Changes to a minibinder against a bacterial cupin

The surface covered by the binder on the target, a bacterial cupin type-2 domain-containing protein, had two parts. One was a helix near the N-terminus that displayed leucine, methionine and alanine among charged residues. The other was an arginine-rich patch of loops and strands.

Target sequence: MSEKKADLESQLEQMAQALQVALEKLHVPFDADAFAWAGVLAREYKEHAGDARGMGWKGIKRYGLGRPPLVPAQFALRYFEIEPGGYSSLEKHHHVHLVVVIRGRGKALVGTRVFDLKPFDLIYVPPDTPHRWINPYTEPFGFLCPVDAERDRPQPLSDEEWETLRQNPETAPWVF

Starting minibinder, 63 residues: SKLLNLSEEELDELYKDTAALLREYREAGDDKRFKKLAKHFHIVASKMYDDDKYDDFKKEFMN

Structure prediction before any mutation:
Amino acid sequence: MSEKKADLESQLEQMAQALQVALEKLHVPFDADAFAWAGVLAREYKEHAGDARGMGWKGIKRYGLGRPPLVPAQFALRYFEIEPGGYSSLEKHHHVHLVVVIRGRGKALVGTRVFDLKPFDLIYVPPDTPHRWINPYTEPFGFLCPVDAERDRPQPLSDEEWETLRQNPETAPWVF
Amino acid sequence: SKLLNLSEEELDELYKDTAALLREYREAGDDKRFKKLAKHFHIVASKMYDDDKYDDFKKEFMN
């Protein structure tokens, strides 16, 4: 076995051990100045054009707050934050969203409607329902987003769904 | 610290290298090394990678 293989194995073992220790504390403090949880790293999604219509995104941070295997639950808890002018992909999937806004304000396209959201609003995305999160404002927009740990992948809208939303004045500005 | 503070490029390289080694151990029938590496990367992938990448890992290596 090469020295390179042994180094990789050691690196992954050390990373896995460090990640396991973080949750043994049971309490993960929130830092209001940073708007972040202690020891929880953000993954940044700056911009992507997407492989299909509507599957692009811009200006997103994702915090993984807990999921299997480290948290032995049937769900994953995430926090997403969208920069001013940012947006998620316009997508659908069988698994649901149950989202609670905790920072700023933004818009959610869900089905054939667009809702204005503010802190502590709850928004439900039913199975197989088109949705997109948008921040057209000047401050960060952030929300808690639990999901099933085992879930299907997002899919782009059908041509029929896309055209329907493009022709609807309420949703049309957000279909891109 | 630096152990968990990886760039997007470093994470992509780590995934690529780890997947290649897992495939090598599977082809060689080295079940012990495969399971140990897969166990550690399962934890790392669940925390350090996006949902699509984590699902890709599970589909290929954890079935």

Nothing was measured in the laboratory: all structures were predicted, and each effect was judged from the prediction model's score for the interface.

The binder's N-terminal loop and first two helices gathered around target L12, M15, A16 and L19, while its third helix faced the arginines. Each design was made from, and compared with, the best so far, called the incumbent. Changes were carried forward only where stated.

The first design was E24→K + V44→L. Binder E24, in helix 1, had formed a salt bridge with target K5, and V44, in helix 2, had rested against target L12, M15 and A16. Predicted binding was reduced. The new lysine sat near the like charge of target K5, and the leucine reached L19 in place of A16, while binder L6 and L14 lost contact with target M15. Repulsion, crowding or both may have been responsible.

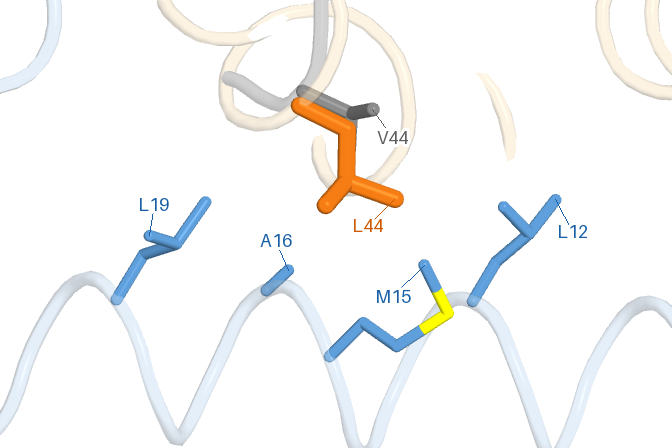
V44→L beside target L12, M15, A16 and L19, with the old side chain gray, the new one orange and target residues blue. Each close-up shows one of several predicted models, with close polar atoms joined by dashes; some don't hold up in repeat predictions, and the text doesn't count them.

V44→N replaced the same valine, lying against target L12, M15 and A16, with a polar residue of similar size. This design was far inferior by the score, and the binder could not be placed reliably. Burying an amide among nonpolar side chains probably left its hydrogen-bonding needs unmet.

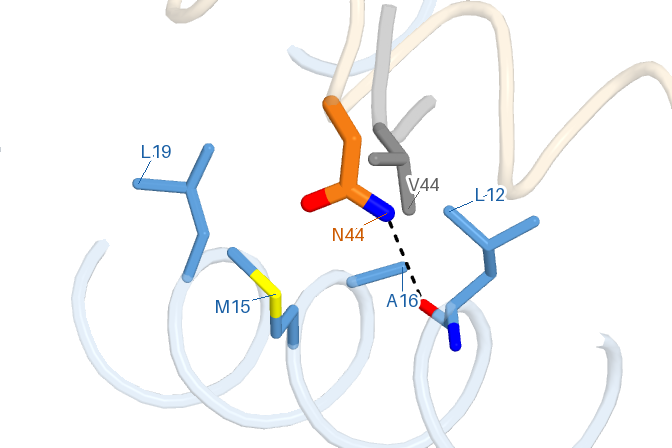
V44→N with target L12, M15, A16 and L19.

L4→I + F41→G altered a loop leucine that touched target M15 and L19 and a helix 2 phenylalanine that touched target L12. Predicted binding was essentially unchanged. The isoleucine kept the leucine's partners, whereas the glycine only grazed L12. Binder D17 and L37 gained contacts with target L8 and E9, respectively, which may have offset the missing ring.

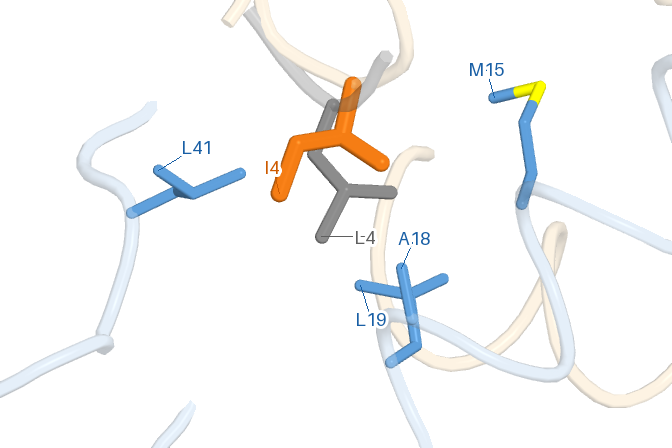
L4→I with target M15, A18, L19 and L41.

Next came K47→F + K58→D. Binder K47, in helix 2, had touched target L19 and hydrogen-bonded to the backbone of G64; K58, in helix 3, had paired with target E150. The combination was expected to reduce affinity. The phenylalanine lay against target L19, L23 and L70, but the aspartate found no stable partner. The added nonpolar contact apparently did not repay the lost polar bonds.

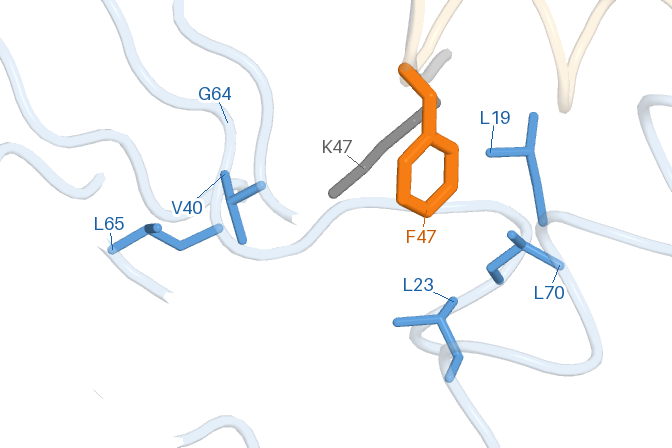
K47→F with target L19, L23, G64 and L70.

In L37→W + D51→W + Y54→L, the helix 2 leucine had only brushed target E9 and L12. In helix 3, D51 had formed salt bridges with target R62, R67, R78 and R151, and Y54 had leaned on R67. Predicted binding was greatly reduced, and no dependable binding mode emerged. A bulky, neutral ring replacing a carboxylate among arginines was a plausible cause, although the changes were not separated.

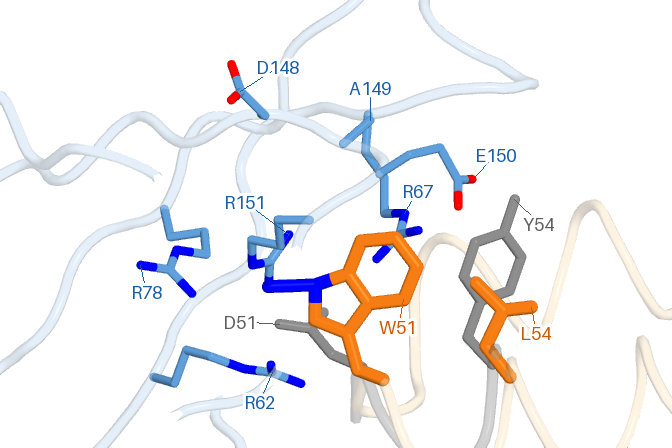
D51→W + Y54→L with target R62, R67, R78 and R151.

D51→S + D55→P changed that arginine-bound aspartate together with another in helix 3, which had only marginal contact with target R151 and R153. The pair was expected to hurt. The serine scarcely reached target R67, and the proline made no lasting contact. Lost charge pairing was again a likely reason, though proline could also have distorted the helix.

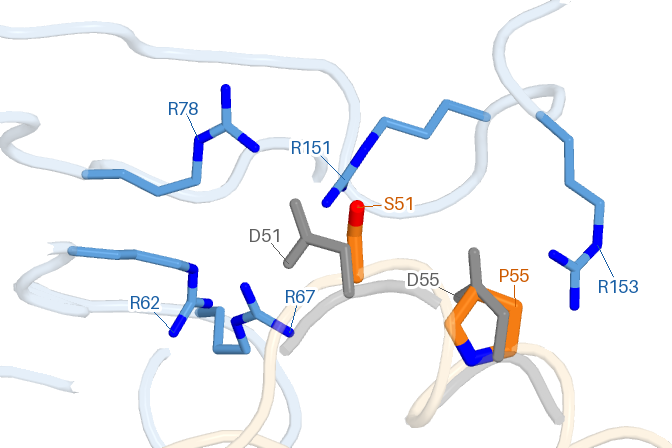
D51→S + D55→P with target R62, R67, R78, R151 and R153.

K36→F exchanged a helix 2 lysine that had skimmed target E13. By the score, the design was level with the incumbent. The ring settled against E13, but binder S46 lost its backbone hydrogen bond to target R67, and binder M48 parted from target L19. An aromatic ring probably had little to gain beside a charged side chain.

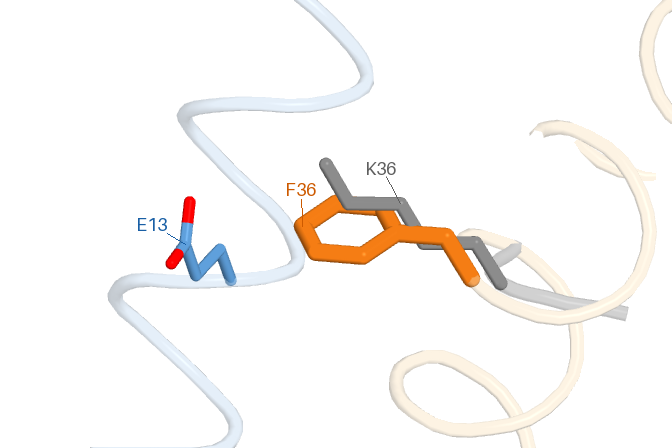
K36→F with target E13.

K59→E reversed the charge of a helix 3 residue that had no consistent contact with the target. Predicted binding was improved, and this design became the incumbent. The glutamate formed a salt bridge with target R153. An acid presumably suited this basic patch better than a lysine, allowing an unused position to join the interface.

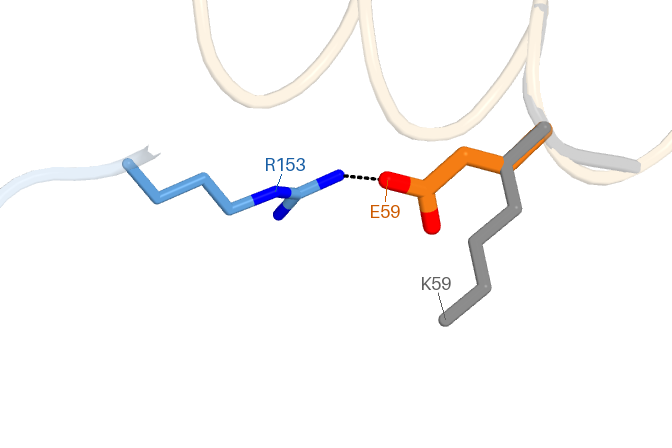
K59→E with target R153.

H40→N + H42→D replaced the histidines of helix 2, the former lying against target L12, E13 and A16 and the latter against target P69. The design was superior by the score, and both changes were carried forward. The new residues touched the same partners as the old, so the contacts did not explain the gain. Extra negative charge near the target's basic surface was one possibility.

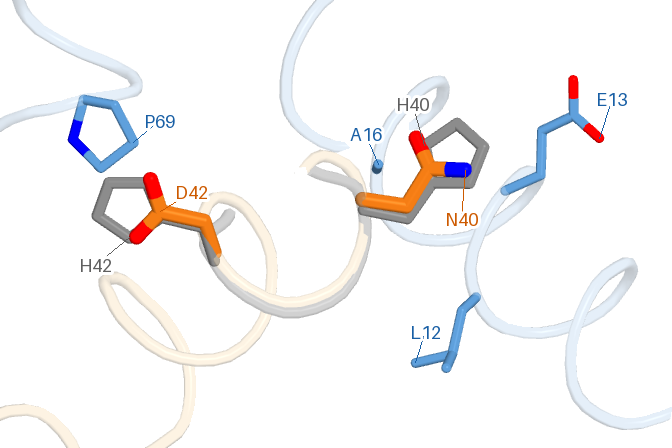
H40→N + H42→D with target L12, E13, A16 and P69.

N40→D + D42→G revisited those positions, where the asparagine met target L12, E13 and A16 and the aspartate met target P69. These changes were expected to reduce affinity. Binder D40 lost target A16 and brought a negative charge close to E13, while the glycine hardly reached P69. Repulsion, poorer packing and glycine's low helix propensity could each have contributed.

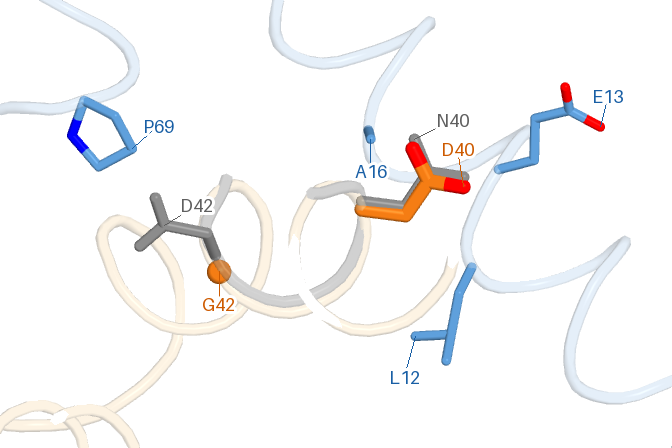
N40→D + D42→G with target L12, E13, A16 and P69.

L21→I reshaped a helix 1 side chain that contacted target K5, L8 and E9. It was expected neither to help nor to hurt. The isoleucine retained only K5, while binder L37 picked up contact with target E9. This end of the interface seemed able to absorb a modest change of shape.

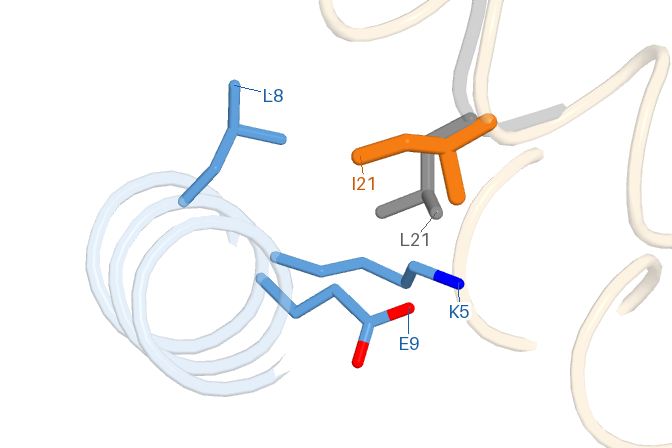
L21→I with target K5, L8 and E9.

Another design combined E8→D + K47→A + D50→S. Binder E8, in helix 1, had lightly touched target R43 and E44; K47 had contacted target L19 and the G64 backbone; and D50, in the loop before helix 3, had rested on target Y45. The set was expected to enhance affinity and became part of the incumbent. The serine hydrogen-bonded to target E47, including through backbone, and touched R62. The alanine kept L19 without the bond to G64, and binder D8 lay near the like charge of target E44. The new bonds to E47 may have outweighed those costs, but no change was tested alone.

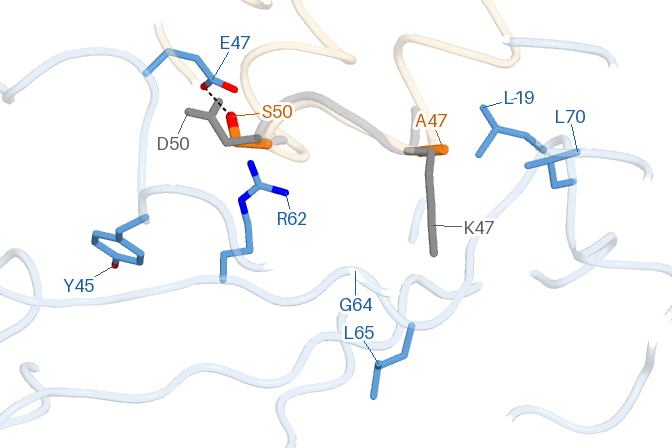
K47→A + D50→S with target L19, Y45, E47, R62 and G64.

D56→Q neutralized a helix 3 residue that had a salt bridge with target R153. The result was inferior to the incumbent by the score. The glutamine had no persistent partner, and binder S50 lost its hydrogen bonds to target E47. The charge at this position thus appeared to matter even with binder E59 available to pair with R153.

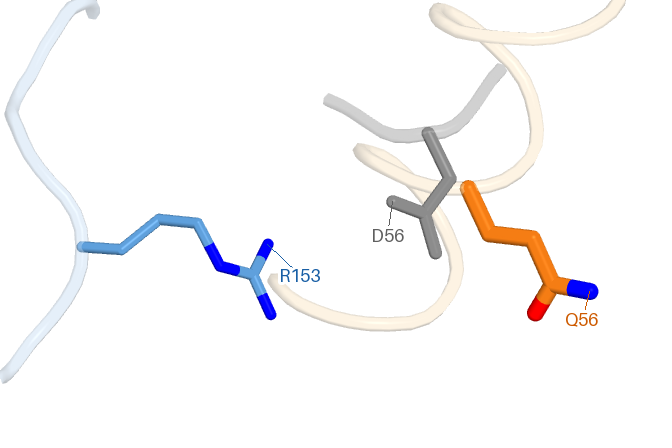
D56→Q with target R153.

S46→E put an acid in helix 2 where serine had lain against target R67. Predicted binding was reduced. The glutamate did form salt bridges with target R62 and R67, but binder S50 lost its backbone hydrogen bond to target E47, and binder L11 lost contact with target R43. Accommodating the longer side chain may have shifted the binder at a cost greater than the new pairs repaid.

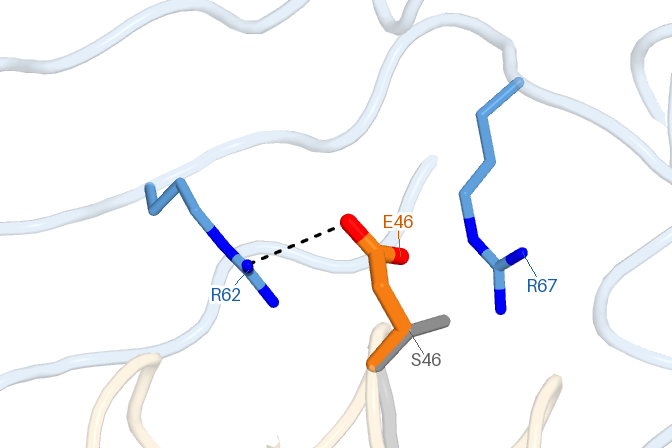
S46→E with target R62 and R67, the old binder laid onto the new pose.

M48→E replaced a methionine at the end of helix 2 that touched target M15. The change was expected to hurt. The glutamate paired with target R43 instead, and binder L3 and L4 lost contact with target M15 and A18, respectively. A salt bridge was apparently a poor exchange for an intact nonpolar cluster.

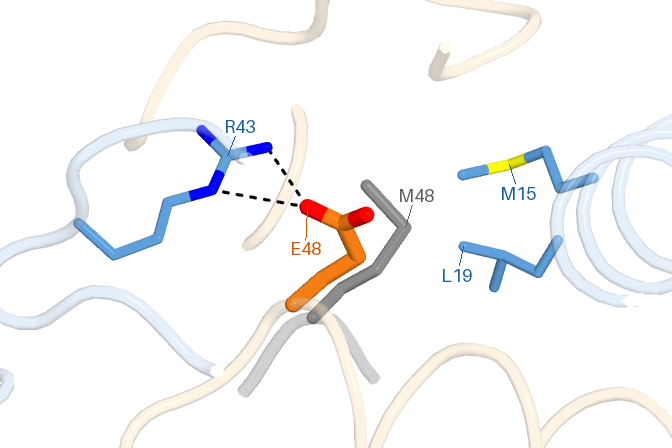
M48→E with target M15, L19 and R43.

L14→G removed a helix 1 side chain that had nestled against target L12 and M15. A large reduction in affinity was expected. The glycine made no sustained contact, and the hydrogen bonds between binder S50 and target E47 also disappeared. The change probably opened a cavity in the nonpolar interface and may have loosened the helix.

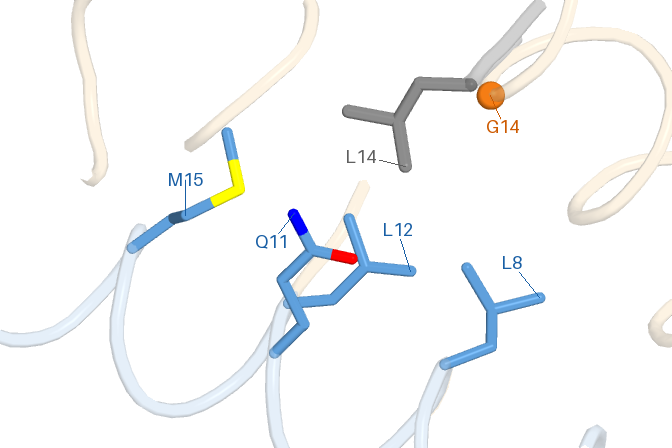
L14→G with target L8, Q11, L12 and M15.

S7→A + Y54→F took the hydroxyl groups from a loop serine that just reached target R43 and from the helix 3 tyrosine beside target R67. By the score, the design was inferior. The phenylalanine still lay against R67, but the alanine had no stable contact, binder L11 lost target R43, and binder S50 lost its backbone bond to target E47. The serine may have capped helix 1, although either hydroxyl could have mattered.

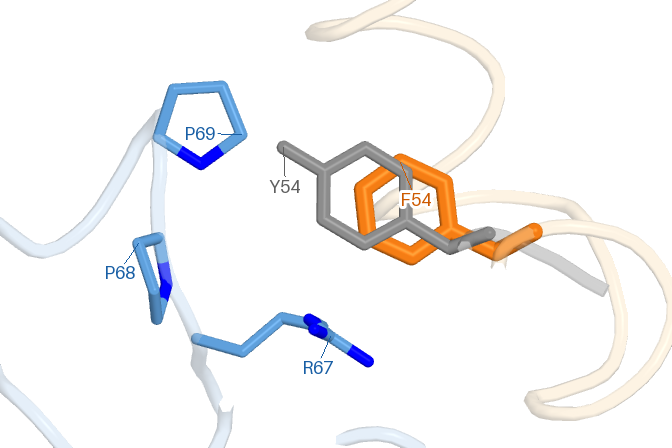
Y54→F with target R67, P68 and P69.

The best design overall carried E8→D + H40→N + H42→D + K47→A + D50→S + K59→E. It was far superior to the starting design by the score, and its interface was predicted with confidence.

Final sequence: SKLLNLSDEELDELYKDTAALLREYREAGDDKRFKKLAKNFDIVASAMYSDDKYDDFKEEFMN

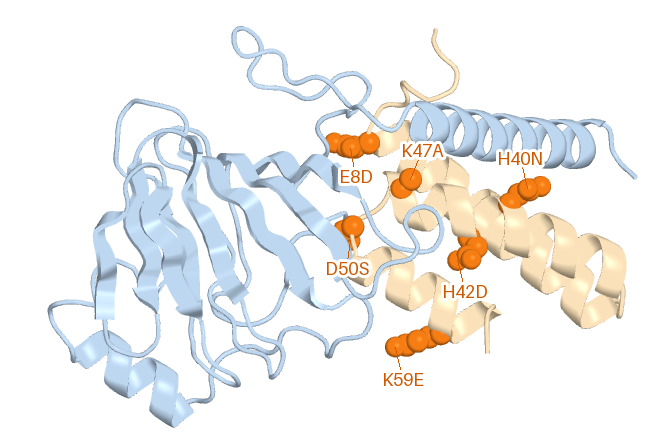
The whole final complex, with the target pale blue, the binder pale orange and side chains that differ from the start as orange spheres.

Taken together, the predictions favored a close nonpolar cover over target L12, M15, A16 and L19. Binder L14, V44 and M48 carried it, supported by L4 and I43, and glycine, asparagine and glutamate at those three respective positions were all expected to hurt. Designs altered at binder positions 4, 21, 36 and 41 were tolerated without predicted gain.

Against the target's arginines, the predictions favored an acidic helix 3, with D56 and E59 at target R153 and D51 at target R67 and R78, although D51 was only changed in combination. They also favored, as sets, binder N40 with D42, and a small A47 with D8 and a hydrogen-bonding S50. The results argued against stripping acids from helix 3 and, less firmly, against placing like charges beside target K5 or E13. New salt bridges were not enough by themselves: at binder positions 46 and 48 they came at the expense of existing contacts, and predicted binding was reduced.